# Substitutions in a minibinder against mycothiol-dependent maleylpyruvate isomerase

The binder covers a largely helical surface of mycothiol-dependent maleylpyruvate isomerase from Micrococcales, where aromatic and aliphatic side chains lie beside arginines and a proline-rich loop. All structures and binding effects described here are computational predictions, not measurements.

Target sequence: MVARHDLVTDPDLRLALLLARRGTSHFGRKLNELRDVDLDGPSRISGWSRRHVVAHAAYQARALVRLAEAAGVESRMYPPPAAQDELIAFGATLAPQALRNLFAHSAVHLDVQWRDTTPETWRNTLVLPDGGELPLADTVWFRAHEVWIHAVDLDNGARFEELPGQIAEYCPPGGRRILACTDNGPAPMARP

Starting binder, 88 residues: MTFYIDTEGYSPEVILFEIMLDLFEEYYFRGGSLTPKKAYDLLRNGRVDEEDGNLILKVEEFSFVIPPEVAEEFRKFLEEKLGKDFSR

Modelled complex:
Amino acid sequence: MVARHDLVTDPDLRLALLLARRGTSHFGRKLNELRDVDLDGPSRISGWSRRHVVAHAAYQARALVRLAEAAGVESRMYPPPAAQDELIAFGATLAPQALRNLFAHSAVHLDVQWRDTTPETWRNTLVLPDGGELPLADTVWFRAHEVWIHAVDLDNGARFEELPGQIAEYCPPGGRRILACTDNGPAPMARP
Amino acid sequence: MTFYIDTEGYSPEVILFEIMLDLFEEYYFRGGSLTPKKAYDLLRNGRVDEEDGNLILKVEEFSFVIPPEVAEEFRKFLEEKLGKDFSR
């Protein structure tokens, strides 16, 4: 059965959804081009293998699903940094095919969650661990940025200069505040 | 405490990821933490029951309900991953 169209009418959010979906496909293509043995190699994130980058991208999708499910109830369900580190470390131990499946399934689950999110829910705000506030809709921009940036982090030919302009303007290369705020990996300054 | 695992379209690896997510988060929210090694040790010390075709994975005070359509596949995957026979 074909899924219904997103319930979103806001042009900025629709653009974010499009860019997140294209970025997910872009990340997926760069991941698919890697051989299983290449996954053990270093990523562009200091201290992380490519396995860690993939596990992080997958965990993030699951975390964003939980945020969307909990929107309007309680945003404190977002995991603390140590729990994120443990999950990323676990994901990095998976066999190559399992890790690839984890990313693919997590990304699809997030996309479905967004398609099912109501306009009322999109207007809710979330409280970040640093005390800042983020409209739920901004998590789509956050994800779009993350998948495009992490495609570069895979160190398989994608470059920062190739980012869509809207992504580059939202989160300039090498200085992403969101990455530092989420504690999901090395600060942007650790990238080459 | 009981978790009902969403298995729509998920492989056994993703189901295990969901269980790990729940375990790590619950330990952290209760003031503790787990490493992957400790989490695997907890799973190895856990047990499996069946109710109405569901696989019920019991780990300390936690129960994870895996629905019938994926229960056998997940059980086999988990036994191989842990090196354990839950049928005993």

Each mutant is built on and compared with the reference, the best design so far, initially the starting binder.

## F24H

Phe24, in the binder's first helix, rests against target Glu86, Leu87 and Phe90. With histidine there, predicted association is disfavored relative to the reference. The mutant cannot be placed reliably; a smaller, polar ring probably suits this largely nonpolar patch less well.

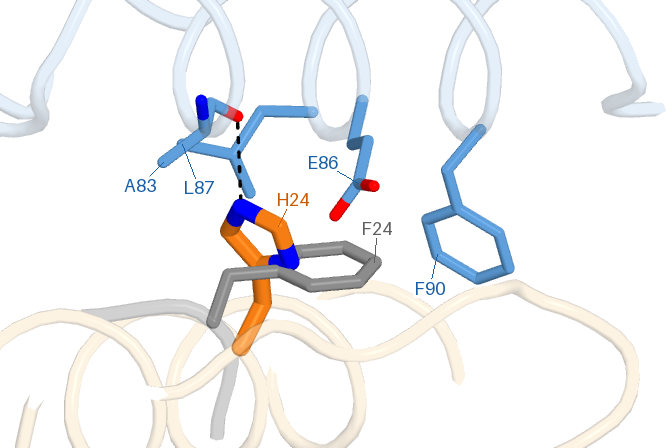
F24H near target Glu86, Leu87 and Phe90, with the old side chain gray, the new one orange and target residues blue. Only one of the repeated predictions is pictured each time, with dashes for its possible hydrogen bonds; only those that persist from model to model count as bonds in the text.

## F24E

The same binder phenylalanine becomes glutamate. The target is predicted to be engaged far worse, and the binding mode is again uncertain. A carboxylate would plausibly lose the hydrophobic contact and repel target Glu86.

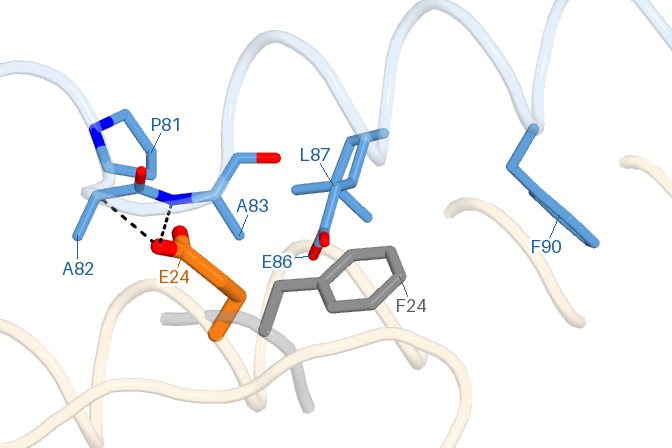
F24E near target Glu86, Leu87 and Phe90.

## F17L

Binder Phe17, also in the first helix, sits among target Tyr59, Arg62, Leu87, Phe90 and Leu102. With leucine, predicted binding weakens. No dependable complex emerges, but the smaller side chain may underfill this site.

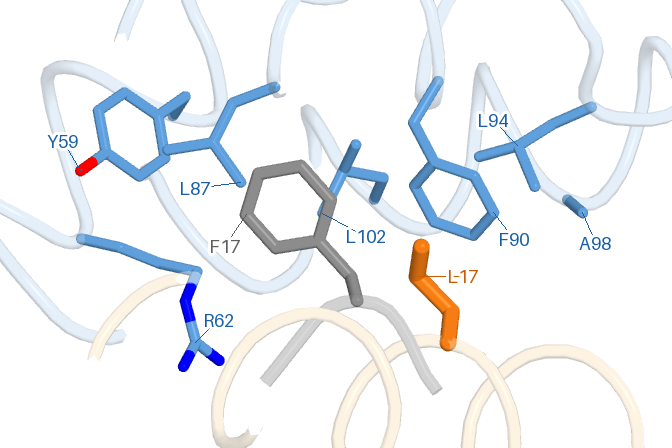
F17L among target Tyr59, Arg62, Leu87, Phe90 and Leu102.

## Y28F + P36E

Binder Tyr28, in the first helix, touches target Pro80 and Ala82, while Pro36, in the second, touches target Ala89 and Phe90. The pair lowers predicted binding. With the mutant's position unresolved, the lost hydroxyl and added charge cannot be judged separately.

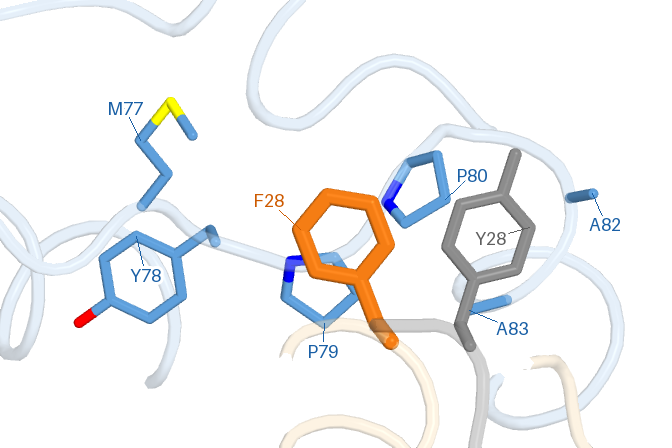
Y28F near target Pro80 and Ala82.

## S11A + P36A

Binder Ser11, in a loop, grazes target Asn101 and His105; Pro36 meets target Ala89 and Phe90. Predicted affinity is roughly maintained, and the reference stays. Ala11 makes no lasting contact, and binder Tyr10 leaves target His109. Ala36 forms a backbone hydrogen bond to target Glu86, perhaps offsetting the losses.

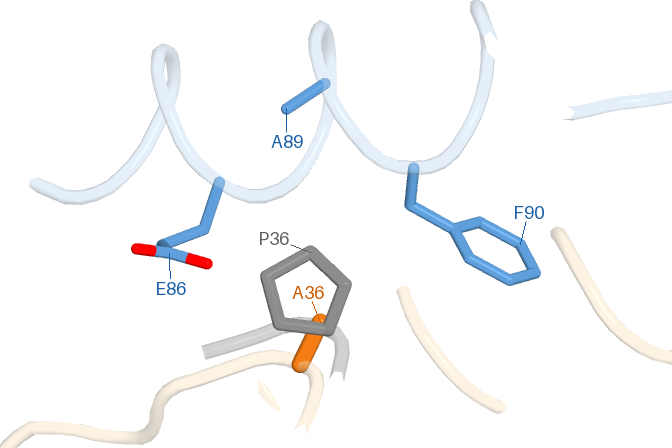
P36A near target Glu86, Ala89 and Phe90.

## F29Y + L34A

Binder Phe29, in the first helix, lies against target Pro80, and loop residue Leu34 brushes target Glu86. Predicted association is disfavored for this mutant. Its placement is too uncertain for contacts to explain the loss.

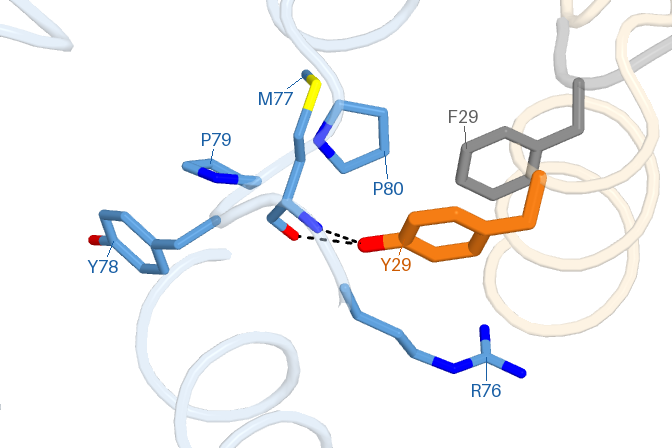
F29Y beside the target loop from Arg76 to Pro80.

## F29D + P36L

These substitutions replace binder Phe29, against target Pro80, and Pro36, against target Ala89 and Phe90. The target is predicted to be engaged better, and both are carried forward.

Asp29 has no persistent partner. Leu36 touches target Phe90 and hydrogen-bonds through its backbone to target Glu86. Binder Phe24 and Glu25 gain contact with target Ala83 and Arg66, respectively, while binder Tyr10, Val14 and Phe17 lose target His109, His105 and Arg62. Leucine may help by combining a backbone NH, which proline lacks, with nonpolar bulk, although neither substitution is isolated.

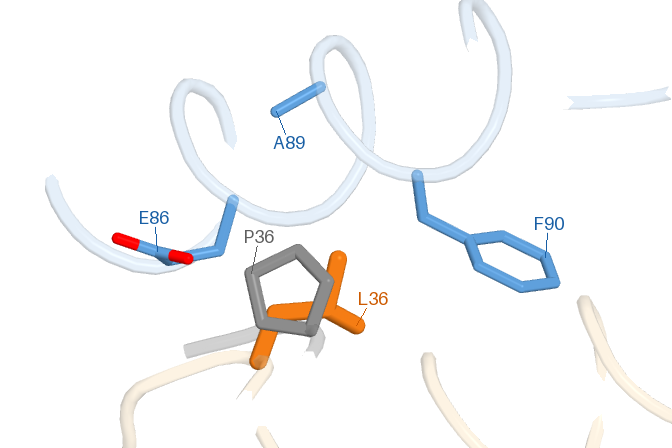
P36L near target Glu86, Ala89 and Phe90.

## Y10E

Binder loop residue Tyr10 now leans on target His105. With glutamate, predicted binding holds about steady, and the substitution is not kept. Glu10 retains that contact and adds a hydrogen bond to it, while binder Leu21 loses target Leu87. The aromatic ring appears dispensable.

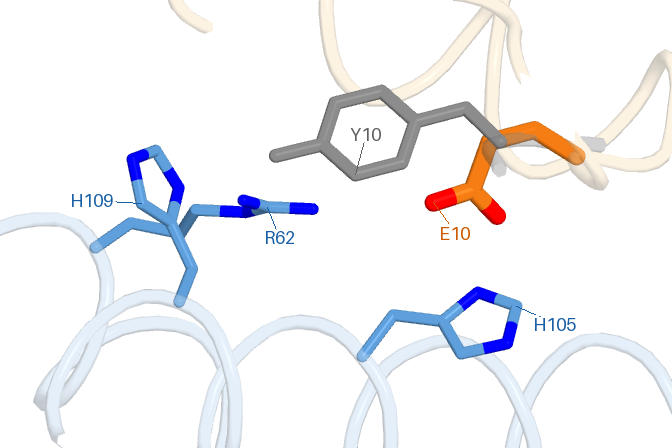
Y10E near target His105 and His109.

## Y10V + Y28W

Binder Tyr10 contacts target His105, and Tyr28 contacts target Pro80. Together the substitutions raise predicted binding, giving a new reference. Val10 stays on His105, and Trp28 spreads across target Met77, Pro79 and Pro80. The broad indole plausibly suits these proline rings, though this mutant cannot apportion the gain.

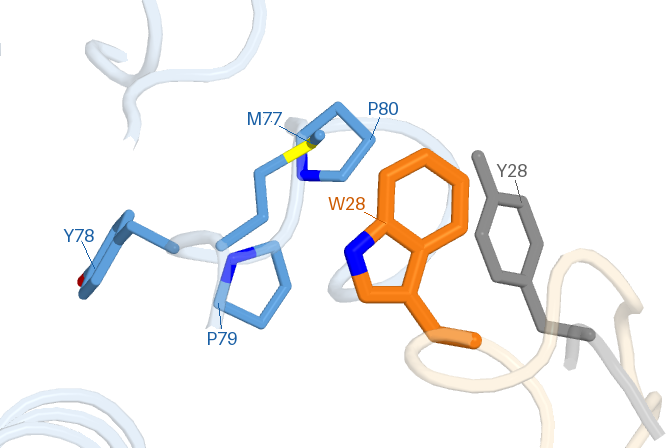
Y28W beside target Met77, Tyr78, Pro79 and Pro80.

## P67S

Binder Pro67 occupies a loop with no sustained target contact. With serine, predicted affinity increases, and the substitution is retained. Ser67 also lacks a target partner, so its contacts do not explain the gain.

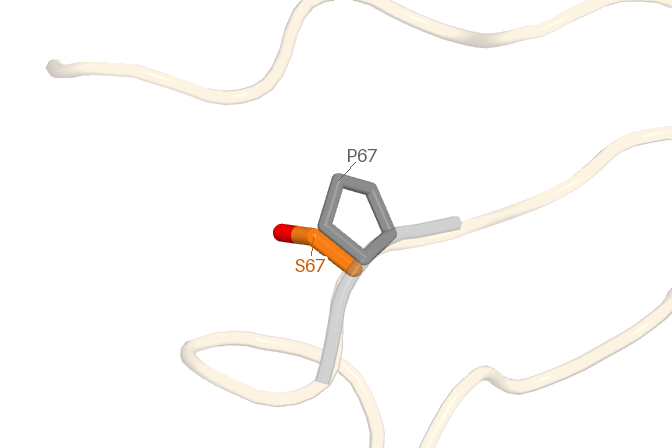
P67S, with no target residue close enough to draw.

## V10Y

In the current reference, binder Val10 touches target Asn101 and His105. Restoring tyrosine disfavors predicted association. Tyr10 keeps only His105; binder Gly9 and Ser11 lose their backbone hydrogen bonds to Asn101, and binder Asp6 leaves His105. Compact valine probably lets this loop approach the target more closely.

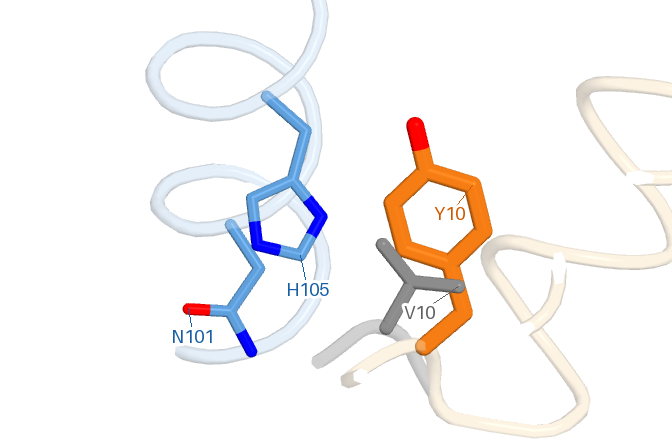
V10Y near target Asn101 and His105.

## V10H

Histidine replaces the same binder valine, between target Asn101 and His105. The target is predicted to be engaged far worse. His10 touches only His105, the same backbone bonds disappear, and binder Glu13 leaves target Ala98. Either ring seems to displace the loop, but size alone cannot explain why histidine fares worse than tyrosine.

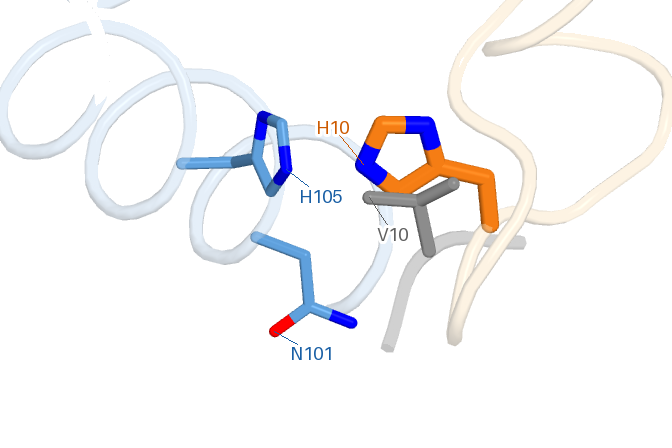
V10H near target Asn101 and His105.

## L21A

Binder Leu21, midway along the first helix, contacts target Tyr59, Arg62 and Leu87. With alanine, predicted binding improves greatly, and this mutant becomes the reference.

Ala21 touches only Arg62. However, binder Phe17 gains contact with target Tyr59, and binder Glu25 trades its contact with target Arg66 for a salt bridge to Arg62. Leucine probably crowds this spot, so removing its bulk lets neighboring side chains fit better.

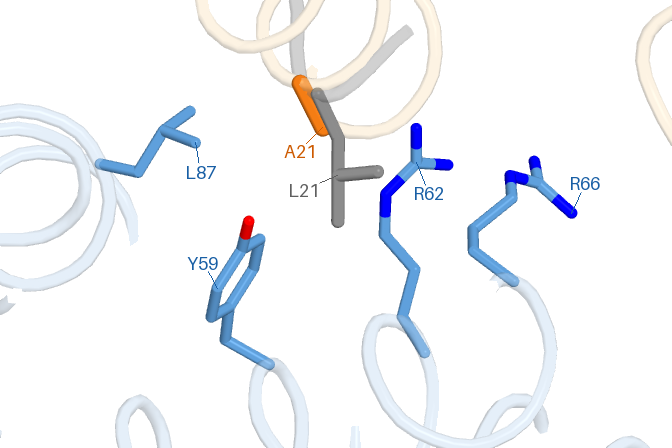
L21A near target Tyr59, Arg62, Arg66 and Leu87.

## E8Y

Binder loop residue Glu8 only skims target His105. Tyrosine leaves predicted binding essentially flat and is not adopted. Tyr8 is equally marginal, suggesting that this side chain matters little.

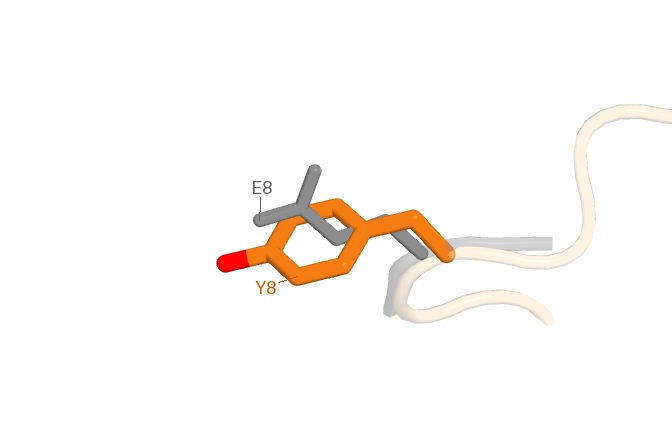
E8Y, with no target residue close enough to draw.

## E18K + E25Q

Both binder glutamates, in the first helix, form salt bridges with target Arg62, and Glu25 also touches and hydrogen-bonds to target Tyr59. Predicted affinity decreases with this pair.

Lys18 puts a positive charge against Arg62, while Gln25 shifts to target Arg76 and the backbone of Met77. Binder Ala21 gains target Tyr59, but binder Ser11 and Val14 lose target Asn101, and binder Met20 loses target Phe90. Poorer charge complementarity is the likely cause, with each substitution's share unknown.

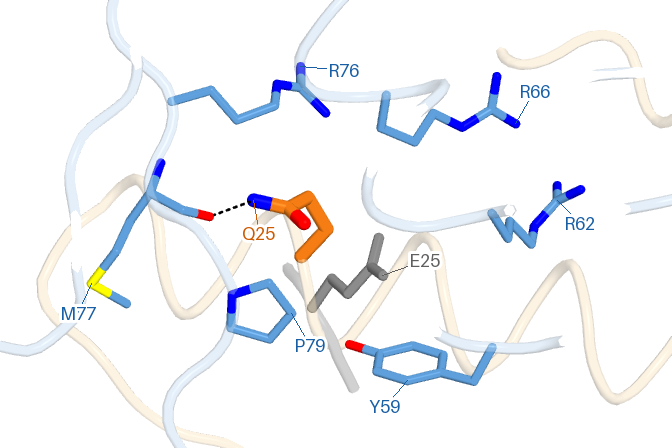
E25Q near target Tyr59, Arg62, Arg76 and Met77.

## E13R + F24Y

Binder Glu13, early in the first helix, touches target Ala98, and Phe24 touches target Glu86 and Leu87. For this mutant, predicted association is strongly disfavored.

Arg13 reaches target Leu94 and hydrogen-bonds to target Thr93; Tyr24 keeps only Leu87. Binder Glu18 and Trp28 gain contacts, but binder residues 9 to 11 release target Asn101. The lost loop anchoring and added polarity at position 24 may both contribute.

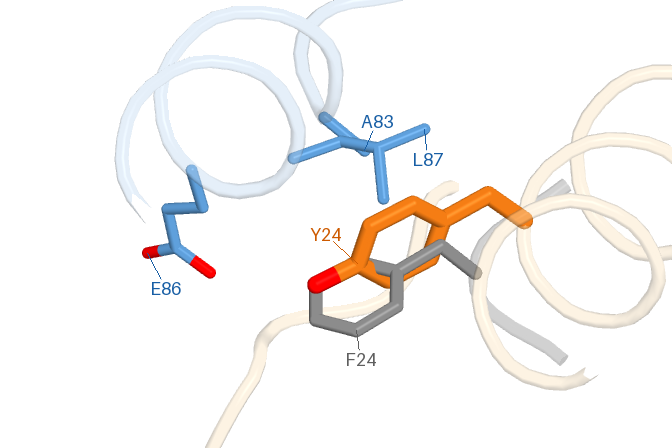
F24Y near target Ala83, Glu86 and Leu87.

## E13D

Binder Glu13, against target Ala98, is shortened to aspartate. The target is predicted to be engaged worse. Asp13 still touches Ala98, yet binder residues 9 to 11 again release target Asn101. Since charge is unchanged, glutamate's length or greater helix propensity may help position that loop.

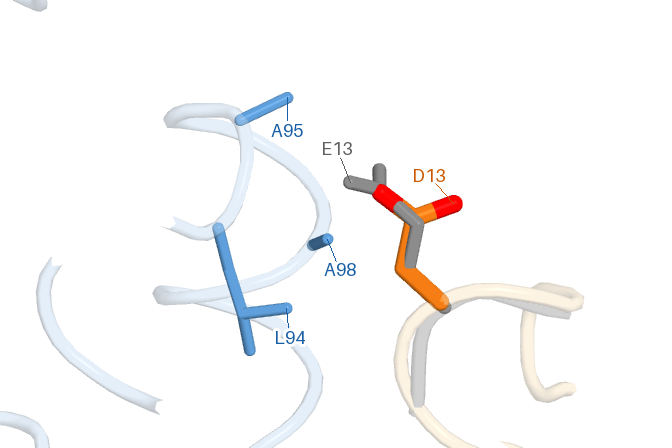
E13D near target Leu94, Ala95 and Ala98.

## Final design

The best design is the L21A mutant, carrying Y10V + L21A + Y28W + F29D + P36L + P67S. Its interface is modelled with confidence, and it is predicted to bind far better than the starting binder.

Final sequence: MTFYIDTEGVSPEVILFEIMADLFEEYWDRGGSLTLKKAYDLLRNGRVDEEDGNLILKVEEFSFVISPEVAEEFRKFLEEKLGKDFSR

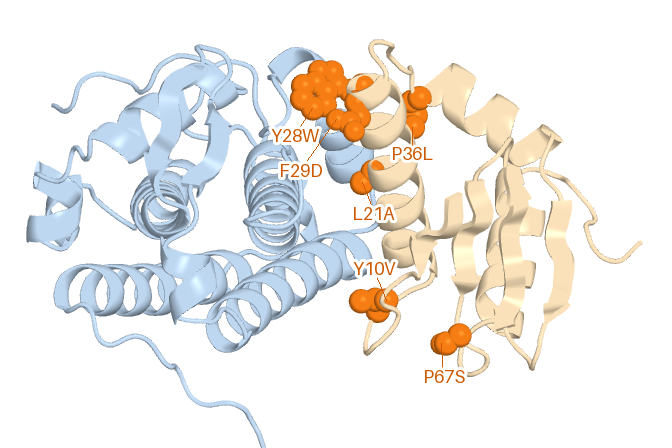
The final complex, with the target pale blue, the binder pale orange and side chains that differ from the start as orange spheres.

## What the predictions favor

The predictions favor a hydrophobic helix face over target Leu87, Phe90 and Leu102, with phenylalanine at binder positions 17 and 24, flanked by Val14, Leu16 and Met20. Binder position 21 is best kept small, with acidic residues at 18, 22 and 25 facing target Arg62 and Arg66.

At one end, binder Val10 and Glu13 appear to support backbone hydrogen bonds to target Asn101. At the other, binder Trp28 covers the target's proline-rich loop and binder Leu36 meets target Glu86 and Phe90, although both are supported only by paired substitutions. Binder Ser67 is favored for reasons that remain unclear.

Binder changes to avoid, on these predictions, are polar or charged residues at 24, leucine at 17 or 21, tyrosine or histidine in place of Val10, aspartate at 13, and joint removal of the acids at 18 and 25.